# An antibody against an anti-sigma factor antagonist, substitution by substitution

Our target is an anti-sigma factor antagonist from Bacteroidales, or possibly one domain of it. The site we are looking at spans helix, strand and loop, and mixes charged side chains with small nonpolar patches.

Here is the target: MTMVIKLQEKEGIKIARLAELSRFTLSITEEIKNELKPLLSIPKTKLILDLEDITFIDSSGIGCIISLVKTAKSNDSTFKICCLNKDVATVFDLLHLQMILDIYPDVEAGIQSFRE

And here is our starting binder, an antibody Fv: VH: QVQLQQSGPRLVRPSQTLSLTCAISGDSVSSTRNDWNWIRQSPSRGLEWLGYTYYRSSWNNDYAVSVKSRITVNPDTSRNQFTLQLNSVTPEDTALYYCAREDRTYGFDYWGQGTLVTVSS VL: QSALTQPASVSGSPGQSITISCTGTSSAKLLINYVSWYQQHPDKAPKVLLYYVKYRASGVSSRFSGSKSGNTASLTISGLQAEDQADYHCSSVTLDGLNVFGGGTKLTVL

Every structure and binding effect we discuss is computed, and none is measured. Binder residues carry H: for the heavy chain or L: for the light chain, and target residues have no prefix. Numbering runs sequentially along each chain, not by an antibody scheme.

Let's get our bearings. In the starting model, H:Arg33 forms a salt bridge with Glu52, and H:Glu102 with Lys86. Light-chain tyrosines gather around Pro105, while L:Leu31 and L:Leu95 rest on the helix carrying Thr90 and Asp93. A script chooses the substitutions, and each variant is built on, and compared with, the best design so far: the incumbent.

## H:Asp103→Arg + H:Arg104→His + L:Asn99→Pro

In terms of binding the target, H:Asp103→Arg + H:Arg104→His + L:Asn99→Pro is predicted to make the binder far inferior to the incumbent. Beforehand, H:Arg104 hydrogen-bonds to the Glu52 backbone and L:Asn99 to Lys86, while H:Asp103 has no consistent partner. The variant cannot be placed reliably on the target, and we cannot single out a cause.

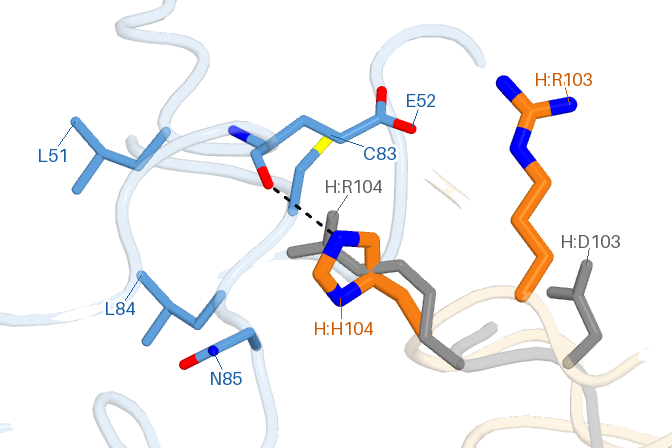
H:Arg104→His and H:Asp103→Arg appear near Glu52, Cys83 and Asn85, with old side chains gray, new ones orange and target residues blue. Here and below, any dashes link polar atoms that lie close in one sampled model; the text counts only contacts that most of the models share.

## L:Asn99→Thr

L:Asn99→Thr, compared with the incumbent, is predicted to reduce affinity sharply. The asparagine hydrogen-bonds to Lys86; with threonine, no dependable complex emerges. Threonine is also polar, but it is shorter and branched, so it may not reach the lysine.

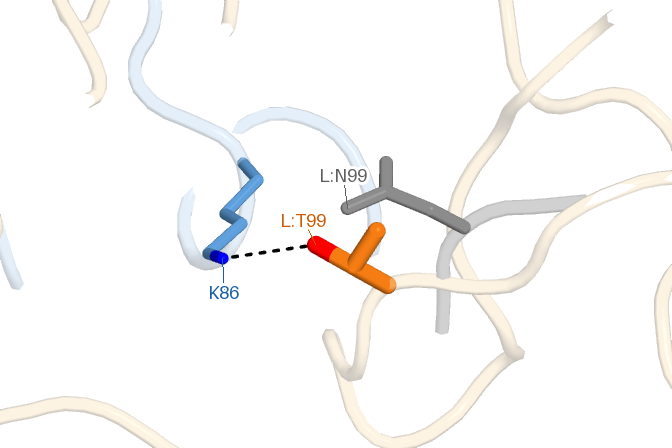
L:Asn99→Thr is shown beside Lys86.

## H:Arg104→Lys + L:Tyr34→Gln + L:Leu95→Ser

For H:Arg104→Lys + L:Tyr34→Gln + L:Leu95→Ser, the direction of predicted binding is steeply downward. In the incumbent, the arginine holds the Glu52 backbone, the tyrosine bonds to the Leu84 backbone and covers Ala89, and the leucine lies across Thr90, Asp93 and Leu94. Each replacement is smaller and may cover less surface, but we have no trustworthy arrangement to inspect.

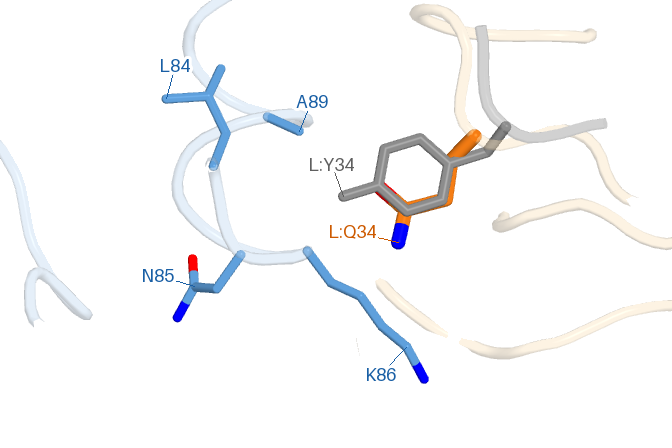
L:Tyr34→Gln is shown with Leu84, Lys86 and Ala89.

## L:Tyr52→Leu

As a binder, the L:Tyr52→Leu variant is expected to be far inferior to the incumbent. This CDR-L2 tyrosine rests against Tyr104 and Pro105, and with leucine the binding mode becomes uncertain. Aromatic faces pair well with proline rings, so being hydrophobic is probably not enough here.

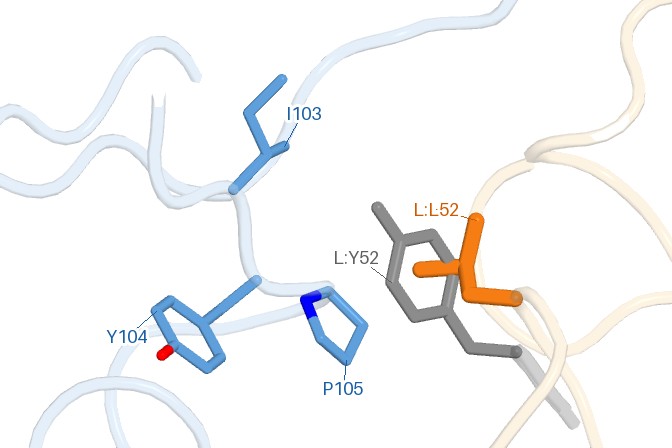
L:Tyr52→Leu appears with Ile103, Tyr104 and Pro105.

## H:Arg104→Gln

H:Arg104→Gln, compared with the incumbent, is predicted to enhance affinity. This CDR-H3 position gives up its packing and hydrogen bond at Glu52, and glutamine only grazes Asn85. Elsewhere, L:Leu31 leaves Ala89, L:Tyr52 leaves Tyr104, and the L:Leu95 backbone loses its bond to Thr90. The contacts, then, do not explain the gain. We carry H:Gln104 forward.

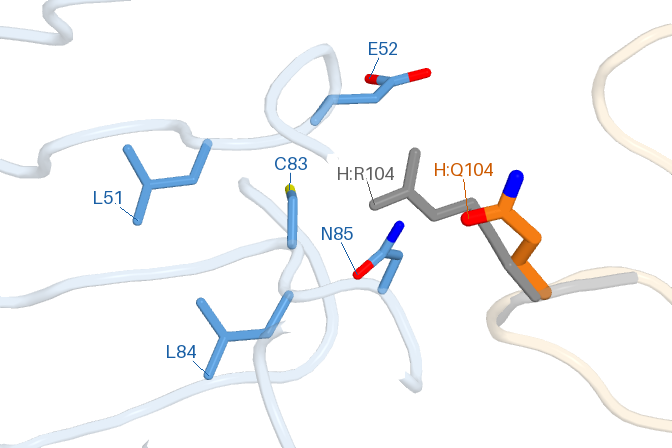
H:Arg104→Gln is shown with Glu52, Cys83 and Asn85.

## H:Tyr106→Arg + L:Asn33→Lys + L:Asp96→Gly

With H:Tyr106→Arg + L:Asn33→Lys + L:Asp96→Gly, computed binding heads sharply downward. H:Tyr106 hydrogen-bonds to Asp106 in the incumbent, whereas neither light-chain residue has a regular target contact. All three substitutions shift the charge in the positive direction, but without a credible complex we cannot separate their effects.

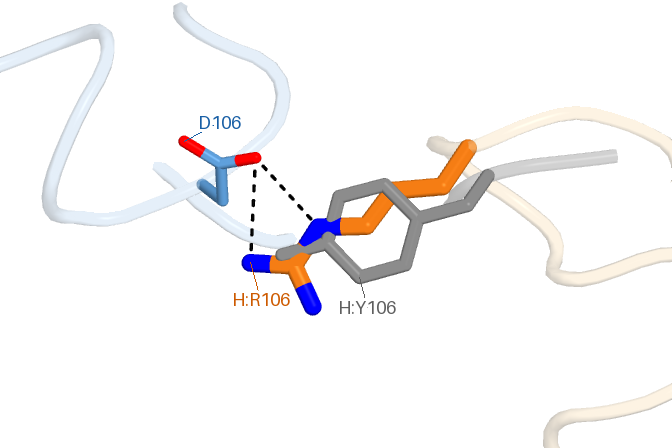
H:Tyr106→Arg is shown beside Asp106.

## L:Asn33→Lys

In modelled binding, L:Asn33→Lys alone leaves the binder far inferior to the incumbent. The asparagine has no steady hold on the target, yet the lysine variant finds no convincing placement. Contacts offer no explanation; perhaps the asparagine helps shape CDR-L1. Notice that this substitution could suffice to account for the previous result.

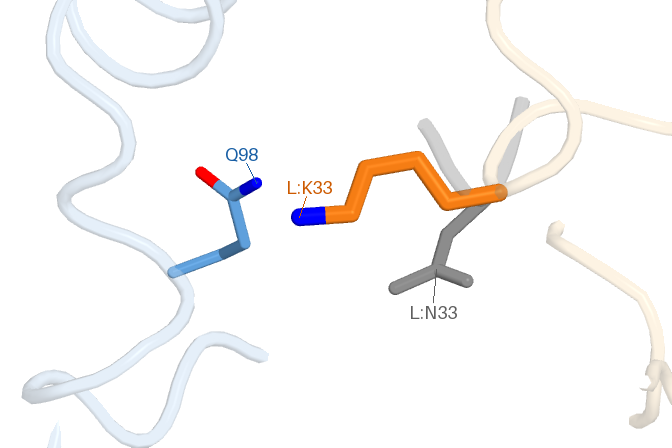
L:Asn33→Lys appears with Gln98, the variant laid onto the earlier design's pose.

## H:Glu102→Val

Relative to the incumbent, H:Glu102→Val is predicted to reduce affinity greatly. Glutamate forms a salt bridge with Lys86, while valine has no charge to offer and makes no lasting contact. The L:Gly97 backbone picks up a hydrogen bond to Lys86, but that apparently cannot stand in for a negative partner.

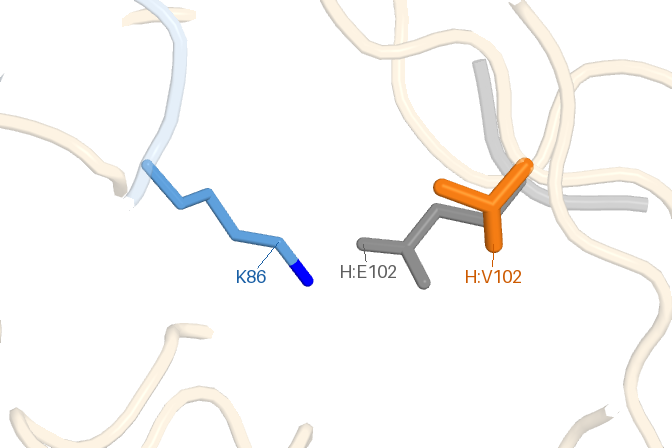
H:Glu102→Val is shown beside Lys86.

## H:Tyr106→Arg + L:Val35→Phe

For H:Tyr106→Arg + L:Val35→Phe, predicted binding moves strongly upward. Where tyrosine offers Asp106 a hydrogen bond, arginine lies against it and forms a salt bridge. Other contacts appear too: H:Asp35 pairs with Lys86, H:Arg56 meets Thr55, and H:Gln104 settles against Asn85.

Charge pairing is an attractive explanation. Still, although neither L:Val35 nor L:Phe35 consistently touches the target, the larger ring could adjust the loops from within, so the credit belongs to the pair. Both join the incumbent.

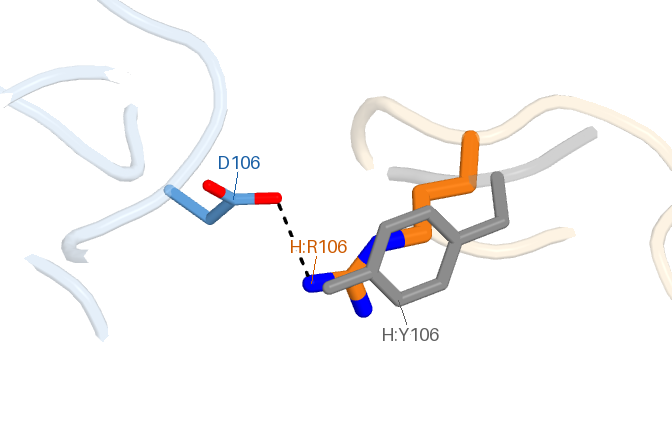
H:Tyr106→Arg appears with Asp106.

## H:Thr105→Tyr + L:Ile32→Gln

In terms of binding, H:Thr105→Tyr + L:Ile32→Gln is expected to make the design far inferior to the incumbent. Threonine sits against Pro105 and hydrogen-bonds to its backbone. Tyrosine still touches the proline, but spreads onto Cys83 and Leu84 and bonds to the Cys83 backbone instead. L:Gln32 stays against Asp93 while losing isoleucine's Gln98 contact and the main-chain bond to Asp93. Packing on Thr55, Lys86 and Asp106 also slips, suggesting a wider disturbance from either substitution or both.

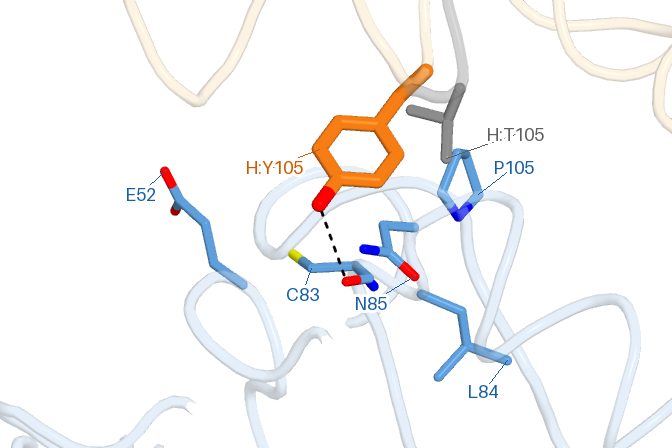
H:Thr105→Tyr is shown with Cys83, Leu84 and Pro105.

## H:Gln104→Arg

The reversion H:Gln104→Arg, compared with the incumbent, is predicted to reduce affinity. Arginine keeps the Asn85 contact and reaches the backbones of Glu52 and Cys83. However, glutamine's hydrogen bond to the Lys86 backbone goes, as does the packing of L:Tyr34 on Lys86. Glutamine is now preferred in two backgrounds, so its fit may matter more than arginine's reach.

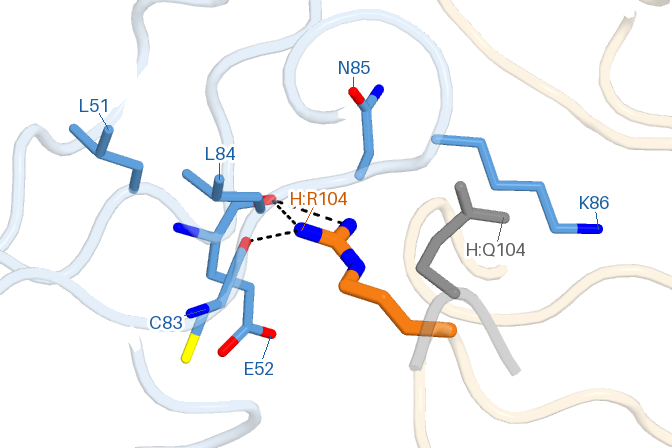
H:Gln104→Arg appears with Glu52, Cys83, Asn85 and Lys86.

## L:Ile32→His + L:Tyr34→His + L:Leu95→Phe

With L:Ile32→His + L:Tyr34→His + L:Leu95→Phe, the direction of computed binding is upward. By now L:Leu95 only brushes Thr90 and Leu94, and phenylalanine rests firmly on both and on Asp93. L:His32 preserves the main-chain bond to Asp93 and the Gln98 contact. L:His34 loses tyrosine's bond to the Leu84 backbone and merely skims Lys86 and Ala89. Broader coverage of the helix plausibly outweighs that loss, though no substitution is isolated. We keep all three.

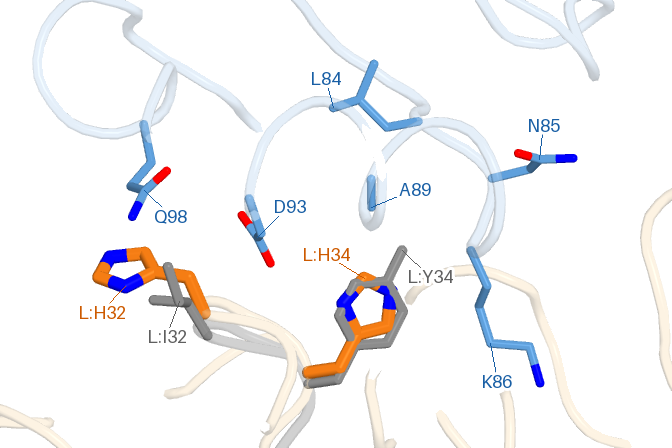
L:Ile32→His and L:Tyr34→His are shown with Lys86, Ala89, Asp93 and Gln98.

## H:Thr105→Leu

For binding the target, H:Thr105→Leu is predicted to be far inferior to the incumbent. Leucine is bulkier than threonine and has no hydroxyl to offer the Pro105 backbone, and the model cannot settle on a complex. Taken with the tyrosine variant, this suggests a position suited to a small polar side chain.

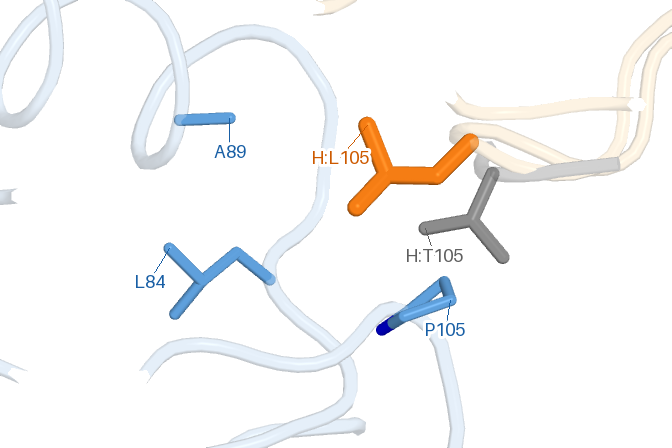
H:Thr105→Leu appears with Leu84, Ala89 and Pro105.

## L:His32→Arg + L:Phe95→Arg

Against the incumbent, L:His32→Arg + L:Phe95→Arg is predicted to reduce affinity substantially. L:Arg32 reproduces histidine's contacts. L:Arg95 keeps Thr90 and Leu94 and adds a main-chain bond to Thr90, but no longer covers Asp93. Notice that neither arginine forms a salt bridge with that aspartate. Losing the ring or adding unpaired charge could be the cost.

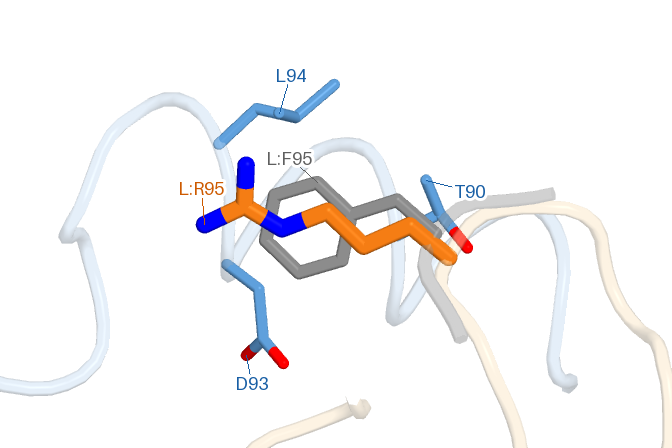
L:Phe95→Arg is shown with Thr90, Asp93 and Leu94.

## H:Asp35→Lys + H:Thr105→Phe + L:His34→Glu

For H:Asp35→Lys + H:Thr105→Phe + L:His34→Glu, expected binding points steeply downward. L:Glu34 gains a salt bridge to Lys86, but those from H:Asp35 and H:Glu102 vanish, and H:Lys35 puts a like charge nearby. H:Phe105 touches Cys83 and Pro105 without threonine's hydrogen bond, and packing on Glu52 and Asn85 loosens. The new bridge seems unable to repay these combined losses.

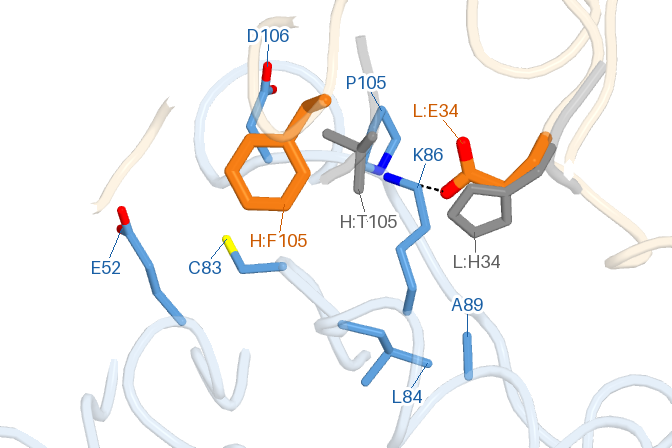
H:Thr105→Phe and L:His34→Glu appear with Cys83, Lys86 and Pro105.

## H:Gln104→Asn + L:Ala28→Ser + L:His32→Arg

In modelled binding, H:Gln104→Asn + L:Ala28→Ser + L:His32→Arg makes the binder inferior to the incumbent. Asparagine, a methylene shorter, stays on Asn85 but bonds to the backbone of Leu84 instead of Lys86. Meanwhile, H:Asp35 loses its salt bridge and H:Arg33 its packing on Glu52. The light-chain substitutions leave their own contacts unchanged, which points tentatively to asparagine, but we cannot exclude them.

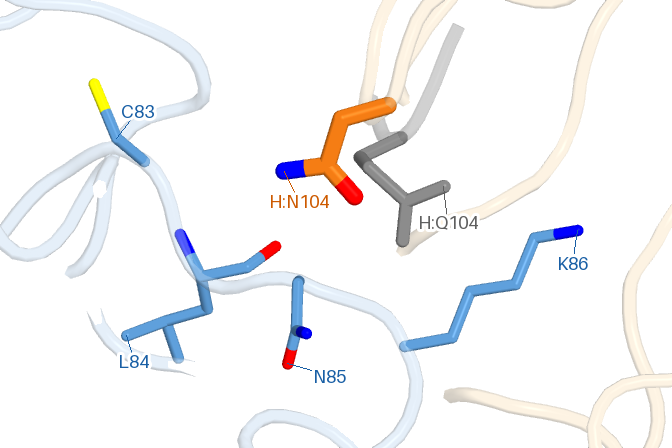
H:Gln104→Asn is shown with Leu84, Asn85 and Lys86.

## H:Gln104→Arg + H:Thr105→His + L:Phe95→Ser

H:Gln104→Arg + H:Thr105→His + L:Phe95→Ser, compared with the incumbent, is predicted to reduce affinity severely. The heavy-chain positions redirect their hydrogen bonds from the Lys86 and Pro105 backbones toward Glu52. L:Ser95 makes a main-chain bond to Thr90 but gives up the ring's coverage of the helix. Again H:Asp35 loses its bridge and H:Arg33 its packing, so the damage may well be shared.

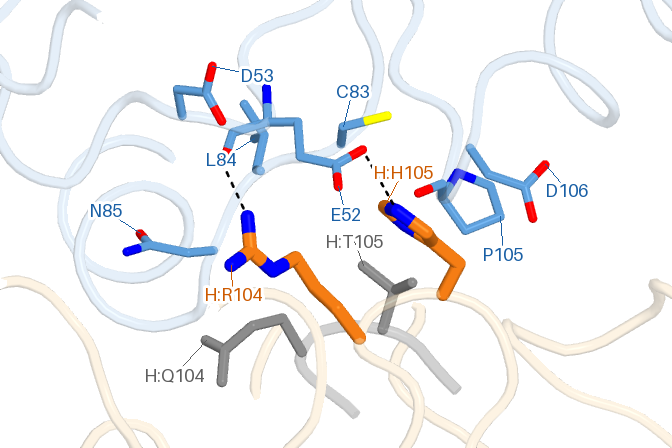
H:Thr105→His and H:Gln104→Arg appear with Glu52, Cys83 and Pro105.

## What this target wants from a binder

Our best design carries H:Arg104→Gln + H:Tyr106→Arg + L:Ile32→His + L:Tyr34→His + L:Val35→Phe + L:Leu95→Phe. It is predicted to bind far better than the start, and its interface is modelled with confidence.

Here is its sequence: VH: QVQLQQSGPRLVRPSQTLSLTCAISGDSVSSTRNDWNWIRQSPSRGLEWLGYTYYRSSWNNDYAVSVKSRITVNPDTSRNQFTLQLNSVTPEDTALYYCAREDQTRGFDYWGQGTLVTVSS VL: QSALTQPASVSGSPGQSITISCTGTSSAKLLHNHFSWYQQHPDKAPKVLLYYVKYRASGVSSRFSGSKSGNTASLTISGLQAEDQADYHCSSVTFDGLNVFGGGTKLTVL

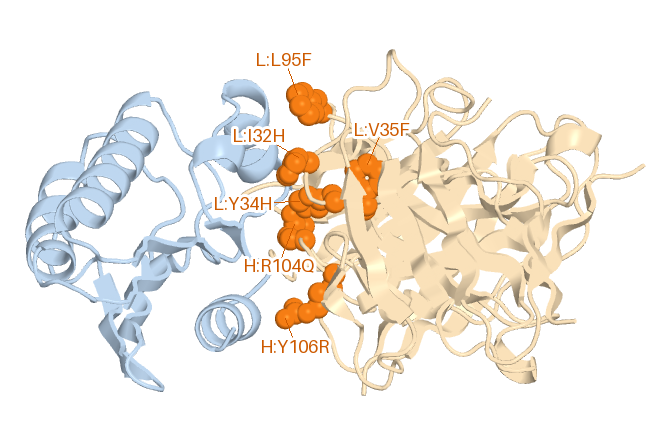
The whole final complex shows the target in pale blue and the binder in pale orange, with side chains that differ from the start as orange spheres.

So what do the predictions favor? First, matched charges: acidic H:Asp35 and H:Glu102 around Lys86, H:Arg33 at Glu52, and H:Arg106 at Asp106. Second, neutral polar side chains sized to meet the target's backbone, with H:Gln104 at Lys86 and the compact H:Thr105 at Pro105.

Third, they favor aromatic and nonpolar coverage. L:Tyr51, L:Tyr52 and L:Tyr55 surround Pro105, while L:Phe95, L:Leu31 and L:Val93 line the helix running from Lys86 to Leu94, and L:His32 meets Gln98. Remember that among the retained substitutions, only H:Arg104→Gln is tested alone.

The predictions disfavor removing the heavy-chain acids near Lys86, enlarging H:Thr105, or trading the L:Tyr52 ring for leucine. They also argue against replacing L:Asn99, putting lysine in place of L:Asn33 and, in the combinations tried, making L:Phe95 polar or charged. Above all, a new hydrogen bond or salt bridge is no guarantee of better predicted binding, so ask what the rest of the interface gives up to make it.